Designing a Minibinder for a Plant EF-Hand Protein

The binder covers a broad, mostly helical surface on an EF-hand domain-containing protein from flowering plants (Mesangiospermae), where hydrophobic patches lie among charged side chains. The binder has 84 residues, and it meets this surface with a long first helix and a shorter second one.

The target sequence is: MEINKLSQYESVFNHFDKNGDGKISPPELQQCVEAIGGTLSDEDAEEAVRIMDSDGDGLLGLDDFVRFLEEGKEEEKVNDLREAFKIYEMDGSGCITPKSLKRTLSRLGESRTIDECQVMISYFDLNRDGVLSFDEFKVMML

The starting binder is: QKEKEEEKEDELKEIFYRFAEKSYQILKLVRFFIKLIVKIKKRKKKKKRDKKSKSGDDEEEEEIEEIKKIFKRSLKRFMIAILQ

Predicted starting complex, target first:
Amino acid sequence: MEINKLSQYESVFNHFDKNGDGKISPPELQQCVEAIGGTLSDEDAEEAVRIMDSDGDGLLGLDDFVRFLEEGKEEEKVNDLREAFKIYEMDGSGCITPKSLKRTLSRLGESRTIDECQVMISYFDLNRDGVLSFDEFKVMML
Amino acid sequence: QKEKEEEKEDELKEIFYRFAEKSYQILKLVRFFIKLIVKIKKRKKKKKRDKKSKSGDDEEEEEIEEIKKIFKRSLKRFMIAILQ
Repeated sequence: MEINKLSQYESVFNHFDKNGDGKISPPELQQCVEAIGGTLSDEDAEEAVRIMDSDGDGLLGLDDFVRFLEEGKEEEKVNDLREAFKIYEMDGSGCITPKSLKRTLSRLGESRTIDECQVMISYFDLNRDGVLSFDEFKVMML
Repeated sequence: QKEKEEEKEDELKEIFYRFAEKSYQILKLVRFFIKLIVKIKKRKKKKKRDKKSKSGDDEEEEEIEEIKKIFKRSLKRFMIAILQ
């Protein structure tokens, strides 16, 4: 596991580790699932942690978390990346535009001008067409 | 002045990259939770669903699709919560 990947997941992990003990408990896992619109019973949350818990302490550590997040076929990982691209994409266009980037960043709490979003795109816009394709987005994310 | 412009552009590049990377991490997390919930539901069916559960494969697929719809609907709210 690359050290970069561990640090990248650490902020997401810490979001769910509410009591700051470096581990995710079954109630905290339940809160994670609820935050994304699902439900998990108390019993299911405990079973989920038992399945993933490599050291047997009844809690989910960062290493366990990262291992399960990186688990998956290459197809699934590309699909996850495509879903991330769609968050920024101009509705069905296949491209991230300065307008769609501005809209998405604003919804995420980052207010930027259209000109600034043009600069953001231009850095990764390999074919210089003023927008960012999925292929260019994949290169950006390497 | 030119040095200041390059510093600004580097900052903007980093901002976009950070948001995109976090979005990708969150999507991986969503897929992980879907798989986890499905796995747990399959283990609960170990309670000897009789031969009526032969249609359980169709029902299970419907359950998975419903779980996916719920997560996709909630995704933007979740992104906002994590990225703030």

Structures and outcomes here are computed rather than measured, so every verdict on binding is a prediction drawn from a modeled interface. All edits are in the binder. Each mutant is made from and compared with the working design, the best so far, which at first is the starting binder.

What does R18F do in the first helix? Predicted binding is essentially unchanged, and the edit is dropped. Neither arginine nor phenylalanine makes steady contact with the target, so the new ring seems to have nothing to bury itself against.

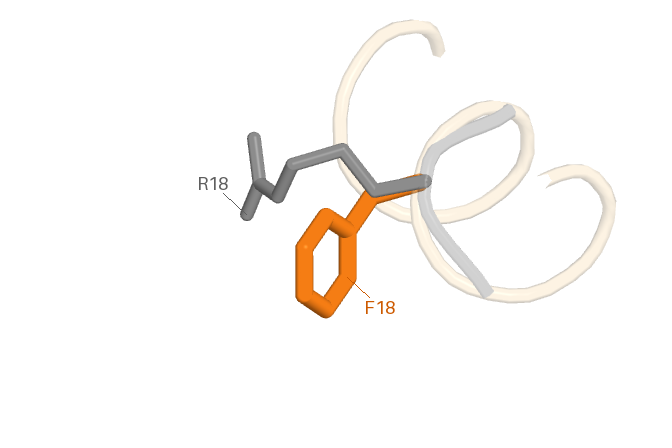
R18F has no target residue near enough to draw; close-ups show old side chains in gray, new ones in orange and target residues in blue. Each close-up shows one of several predicted models, with close polar atoms joined by dashes; the description keeps to bonds found in a majority of the models.

How does a mutant with F16Y, Q25N, F33H and M79F fare? It is far less likely to bind, by the model, and is set aside. It cannot be placed reliably, so only the old contacts offer clues. The binder's Phe16 sits among the target's Leu101, Met120, Phe124, Leu132 and Met140, a greasy pocket that may not accept a hydroxyl. The other edits disturb contacts near the target's Tyr9, Ile36 and Ile87, so no single cause can be assigned.

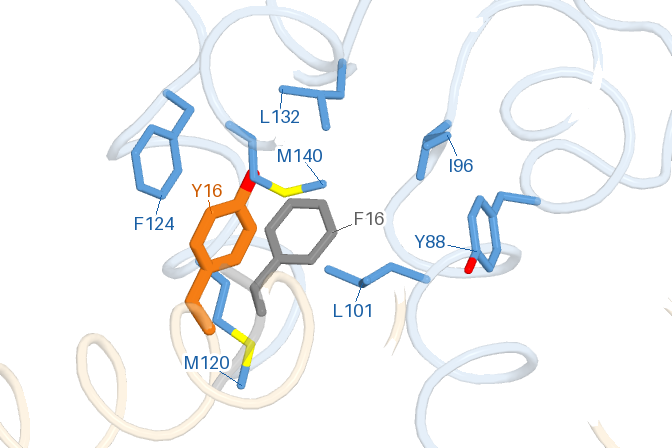
F16Y is shown with target residues including Leu101, Met120, Phe124 and Met140.

What follows from F32Q, midway along the first helix? The mutant is a better predicted binder and becomes the working design. Phenylalanine lay against the target's Met52, Phe68 and Leu69. Glutamine stays against Phe68, hydrogen-bonds to its backbone and reaches Glu71. The site is where a target helix gives way to a loop, and an amide probably suits it because it can pair with exposed backbone. Elsewhere, the binder's Glu21 gains a salt bridge to the target's Lys5.

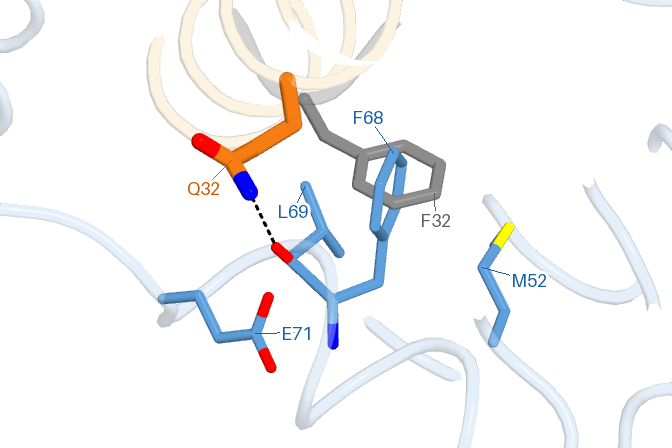
F32Q is shown with the target's Met52, Phe68, Leu69 and Glu71.

What happens with E9M, L12Q, K13M and L29S together? Computed binding goes down sharply, and the working design stays. Both methionines remain against the target's Tyr123, but Gln12 loses leucine's contacts with the target's Arg112 and Val119. The binder's Leu29 nestled against the target's Phe16, Phe65, Phe68 and Leu69, whereas serine only grazes that cluster. A small polar group in so hydrophobic a site is a plausible cause, though it is not tested alone.

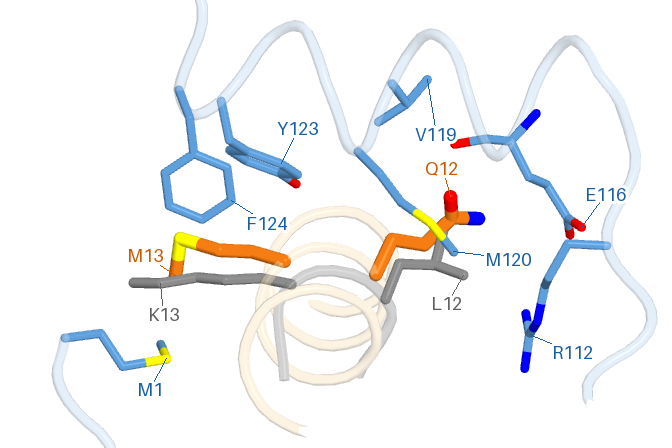
L12Q and K13M are shown with target residues including Arg112, Val119, Met120 and Tyr123.

What is the effect of A81E in the second helix? Predicted binding stays about level, and the edit is not kept. Alanine only brushes the target's His15, and glutamate brushes His15 and Ala35. The position appears peripheral enough to take a charge.

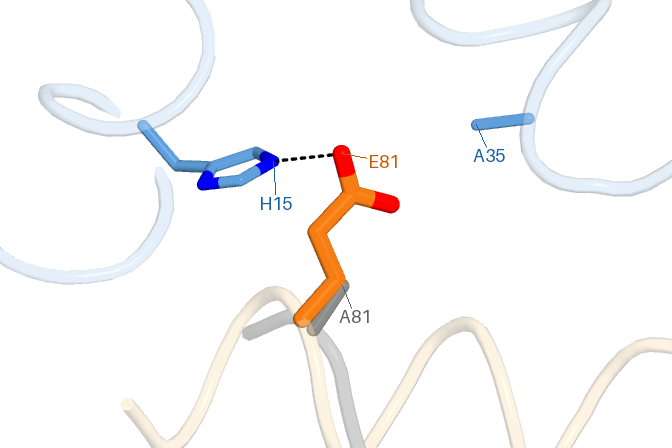
A81E is shown with the target's His15 and Ala35.

How do E9Y, K13M, F19I and R43K play out? The mutant is about as likely to bind, by the model, and is not adopted. The binder's Tyr9 and Met13 still lie against the target's Tyr123, and Lys43 preserves the salt bridge to the target's Glu47. Isoleucine at 19 gives up the target's Leu108 but keeps Leu105 and a hydrogen bond from its own backbone to Tyr88. Each replacement seems to do much the same job as before.

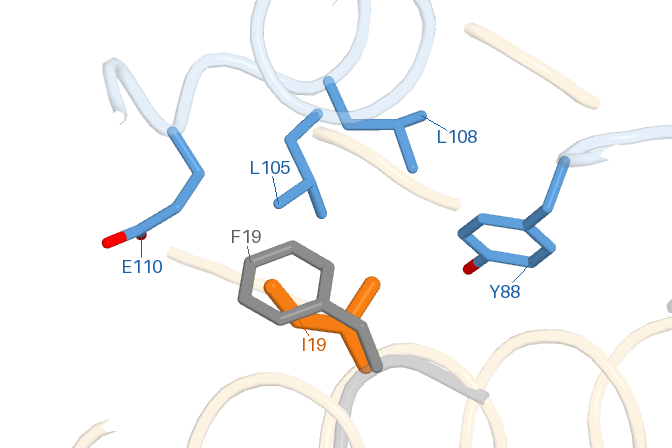
F19I is shown with the target's Tyr88, Leu105, Leu108 and Glu110.

Where do E21Q, K28R, L29V and F78M leave the design? Computed binding hardly moves, so none is carried forward. Arginine at 28 trades lysine's salt bridge with the target's Glu70 for one with Asp80, and hydrogen-bonds to the backbone of Leu69 and Glu71. Meanwhile, glutamine at 21 loses the bridge to the target's Lys5, valine at 29 loses Phe65 and Phe68, and methionine at 78 retains only Ile36. Gains and losses may cancel.

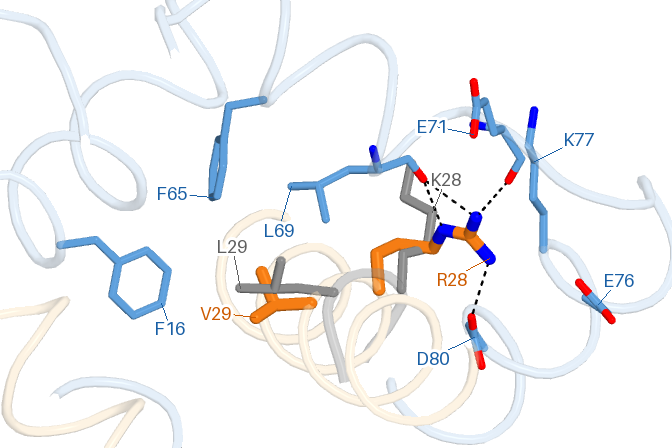
K28R and L29V are shown with target residues including Phe16, Leu69, Glu71 and Asp80.

What comes of L36V, I80E, I82F and L83R? This mutant is a poorer predicted binder and is discarded. Valine at 36 keeps the target's Ala48 and Phe68 but falls short of Ile51 and Met52. In the second helix, phenylalanine at 82 leaves the target's His15 and Phe16 for Leu108, glutamate at 80 finds no steady partner, and arginine at 83 loses leucine's close fit with Leu108. Thinner hydrophobic contact on both helices is a reasonable explanation.

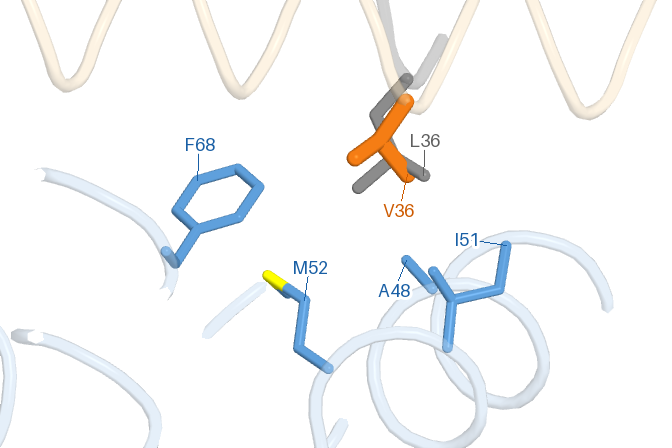
L36V is shown with the target's Ala48, Ile51, Met52 and Phe68.

What do K28E, F33Q, F78Y and A81L bring? Predicted binding is reduced, and the working design stands. Glutamate at 28 hydrogen-bonds to the target's Tyr9, but puts a negative charge near Glu70, lysine's former salt-bridge partner. Glutamine at 33 only skims the hydrophobic patch around the target's Cys32 and Ile36, while the contacts at 78 and 81 change little. Charge repulsion is a likely contributor, though the edits cannot be separated.

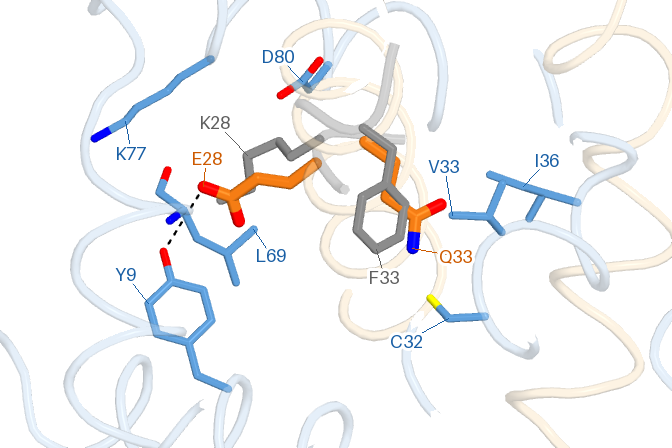
K28E and F33Q are shown with target residues including Tyr9, Cys32, Ile36 and Asp80.

How does the design respond to K8A, early in the first helix? Predicted binding is much the same, and lysine is retained. Alanine loses the salt bridge to the target's Glu116 and makes no steady contact in its place. That ion pair probably adds little, as is common at a rim where water competes for the charges.

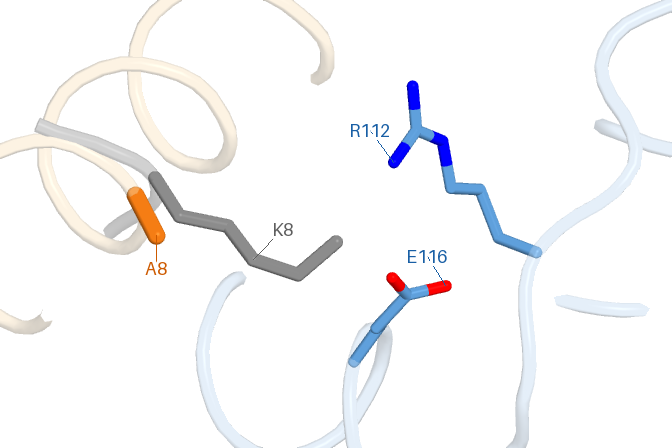
K8A is shown with the target's Arg112 and Glu116.

What is the result of E21I, L36D, R43Y and L83P? Computed binding goes down steeply, and the mutant is dropped. The model finds no dependable arrangement for the complex. The edits remove the charges that paired with the target's Lys5 and Glu47, put aspartate where leucine met Ile51, Met52 and Phe68, and add proline, which tends to disrupt helices, near the binder's end. Any of these could contribute.

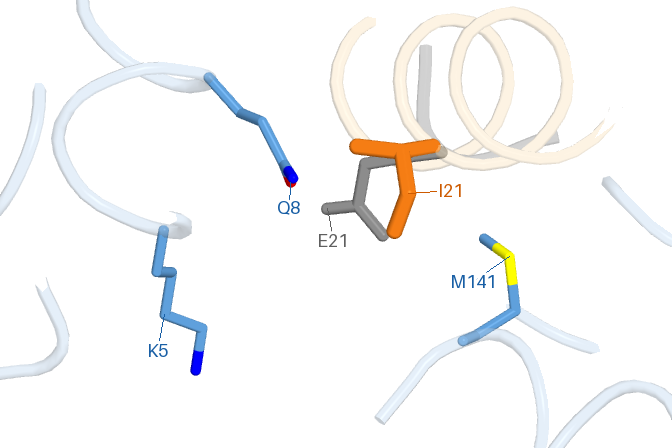
E21I is shown with the target's Lys5, Gln8 and Met141.

How does the combination of I15L, A20D, R43Y and I82L turn out? It is a much poorer predicted binder and is not kept. Its position on the target is too uncertain to yield new contacts. The binder's Ala20 fits against the target's Phe137 and Met141, where aspartate would probably bury an unpaired charge. R43Y again removes the partner of the target's Glu47, and the leucines reshape side chains facing its Met120 and His15, so the blame is unresolved.

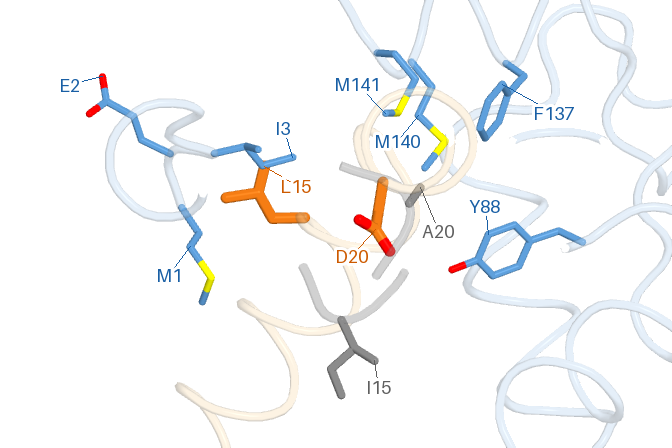
A20D and I15L are overlaid on the working design's pose, with target residues including Tyr88, Phe137, Met140 and Met141.

What happens when F16I, F19L, K76Q and I82Y are combined? The mutant is less likely to bind, by the model, and is set aside. Isoleucine at 16 no longer reaches the target's Leu132 and Met140, and leucine at 19 loses Leu105, Leu108 and Glu110. Glutamine at 76 replaces a like-charge encounter with the target's Arg107 with a hydrogen bond, and tyrosine at 82 bonds to the backbone of Val12. The new polar contacts apparently do not make up for the lost hydrophobic ones.

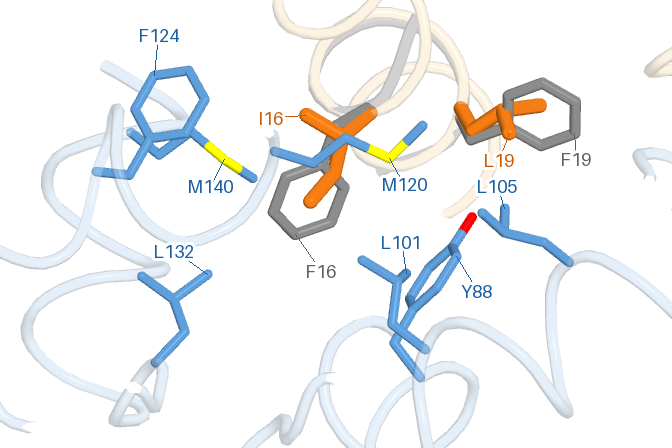
F16I and F19L are shown with target residues including Tyr88, Leu105, Leu132 and Met140.

What do F16V, Y24H, L29H and F78G do as a set? Predicted binding is greatly reduced, and the working design remains. No trustworthy complex emerges, but the old contacts suggest why. Valine would underfill the pocket by the target's Met120 and Phe124, and histidines would put polar rings near its Leu81 and Phe65. Glycine removes the side chain resting on the target's Ile36 and may also loosen the second helix.

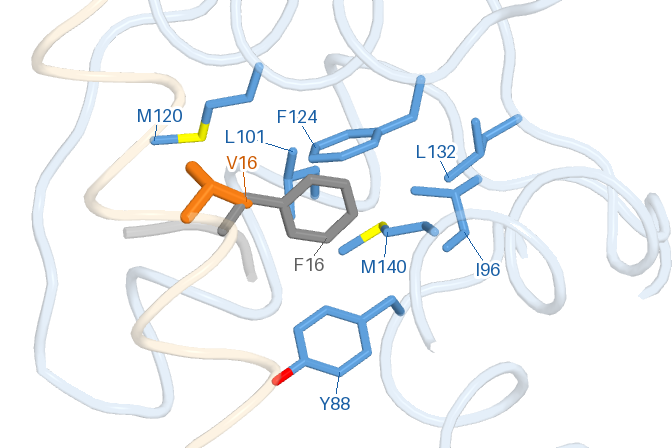
F16V is overlaid on the working design's pose, with target residues including Leu101, Met120, Phe124 and Met140.

What about F19M by itself? Computed binding holds roughly steady, and the edit is not adopted. Methionine keeps the backbone hydrogen bond to the target's Tyr88 and the contacts with Leu105 and Leu108, losing only Glu110. A flexible hydrophobic chain seems able to stand in for the ring.

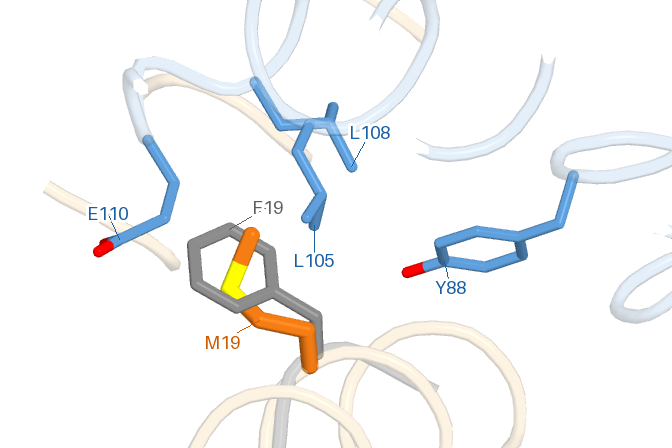
F19M is shown with the target's Tyr88, Leu105, Leu108 and Glu110.

How does F33A fare? Predicted binding is about unchanged, and phenylalanine stays. The ring touched the target's Leu29, Cys32, Ile36 and Phe68, while alanine only grazes Phe68. The contacts do not explain why this costs so little. The result does suggest that losing this ring was not, by itself, what set back the mutants carrying F33H or F33Q.

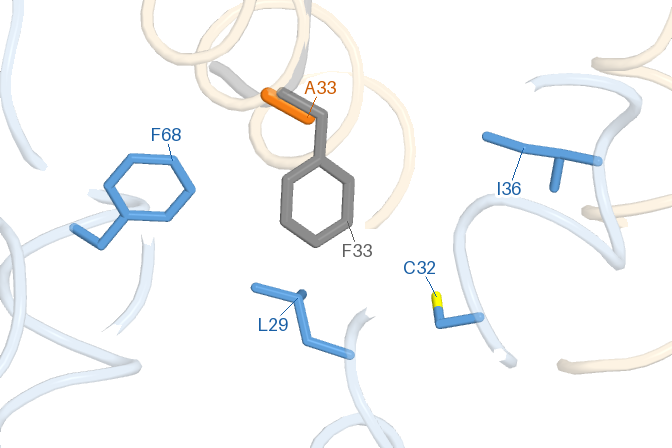
F33A is shown with the target's Leu29, Cys32, Ile36 and Phe68.

What follows from K22V, Q25L, K28R and K76F? Predicted binding is improved, and this mutant becomes the working design. Valine at 22 gives up a hydrogen bond to the target's Ser11. Leucine at 25 loses one to the backbone of Tyr9, but stays against Gln8 and Tyr9 and adds Val12. Arginine at 28 again pairs with the target's Asp80 and the backbone of Leu69 and Glu71. Phenylalanine at 76 removes a positive charge near the target's Arg107 and settles against Ile87, Arg107 and Leu108. Added hydrophobic contact and less repulsion could explain the gain. No edit can take sole credit, and K28R has already appeared in a mutant with no net effect.

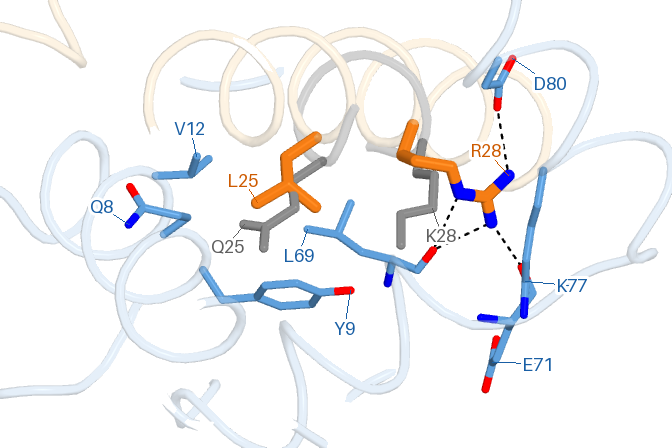
K28R and Q25L are shown with target residues including Tyr9, Val12, Glu71 and Asp80.

What is the effect of E6L, L12G, F33L and M79L? The mutant is about equally likely to bind, by the model, and is not kept. Position 6 has no steady contact either way, and the leucines at 33 and 79 hold part of the old contacts, including the target's Ile36 and Leu108. Glycine at 12 gives up nearly all of leucine's contacts, although the binder's Glu11 gains a salt bridge to the target's Arg112. This tolerance hints that L29S mattered more than L12Q when those edits came together.

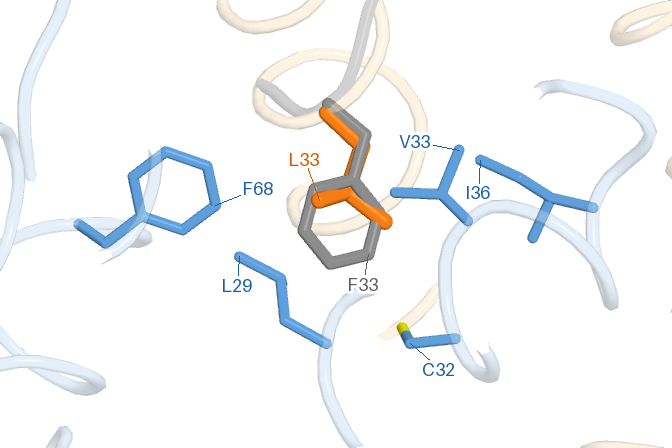
F33L is shown with the target's Leu29, Cys32, Val33, Ile36 and Phe68.

What does F78I do in the second helix? Computed binding shows no real change, and the edit is dropped. Isoleucine loses the target's Ala35 but stays against Ile36, and the binder's Arg77 gains a hydrogen bond to the Ala35 backbone. An aromatic ring appears unnecessary here.

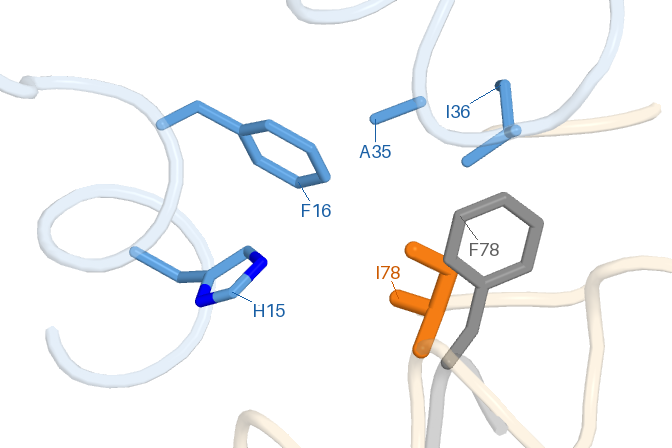
F78I is shown with the target's His15, Phe16, Ala35 and Ile36.

The best design overall carries F32Q together with K22V, Q25L, K28R and K76F. It is a far better predicted binder than the starting design, and its interface is modeled with confidence.

Its sequence is: QKEKEEEKEDELKEIFYRFAEVSYLILRLVRQFIKLIVKIKKRKKKKKRDKKSKSGDDEEEEEIEEIKKIFKRSLFRFMIAILQ

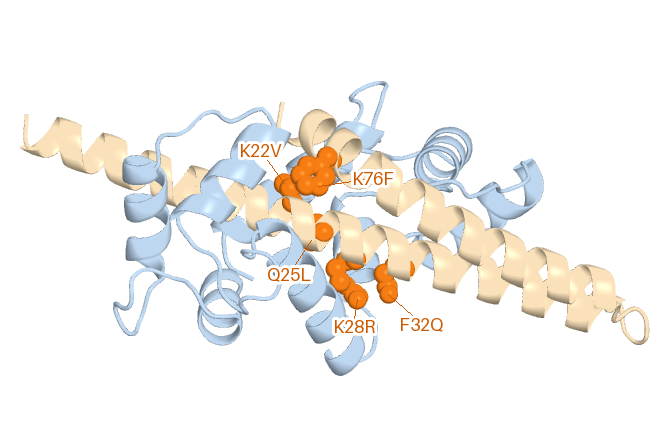
The final complex shows the target in pale blue and the binder in pale orange, with side chains that differ from the start as orange spheres.

For this target, the predictions favor a hydrophobic stripe along the binder's first helix. That means phenylalanine at 16 for the pocket around the target's Met120 and Phe124, alanine at 20 against Phe137 and Met141, leucine or valine at 29 near Leu69, and leucine at 36 against Ile51 and Phe68. These preferences are inferred from mutants with several edits. Position 19 accepts phenylalanine, methionine or isoleucine, while 8, 18, 33, 78 and 81 each tolerate a substitution made alone.

The predictions also favor polar groups that have partners. Glutamine at 32, which bonds to the target's backbone, is the one gain traced to a single edit. A positive side chain suits position 28, near the target's Glu70 and Asp80, and position 43, opposite Glu47. Leucine at 25 and phenylalanine at 76 belong to a favored combination, with the binder's Ile82 and Leu83 left in place. By the model, the things to avoid are a smaller or more polar residue at 16, polar residues at 29, acids at 20, 28 or 36, and proline in the second helix.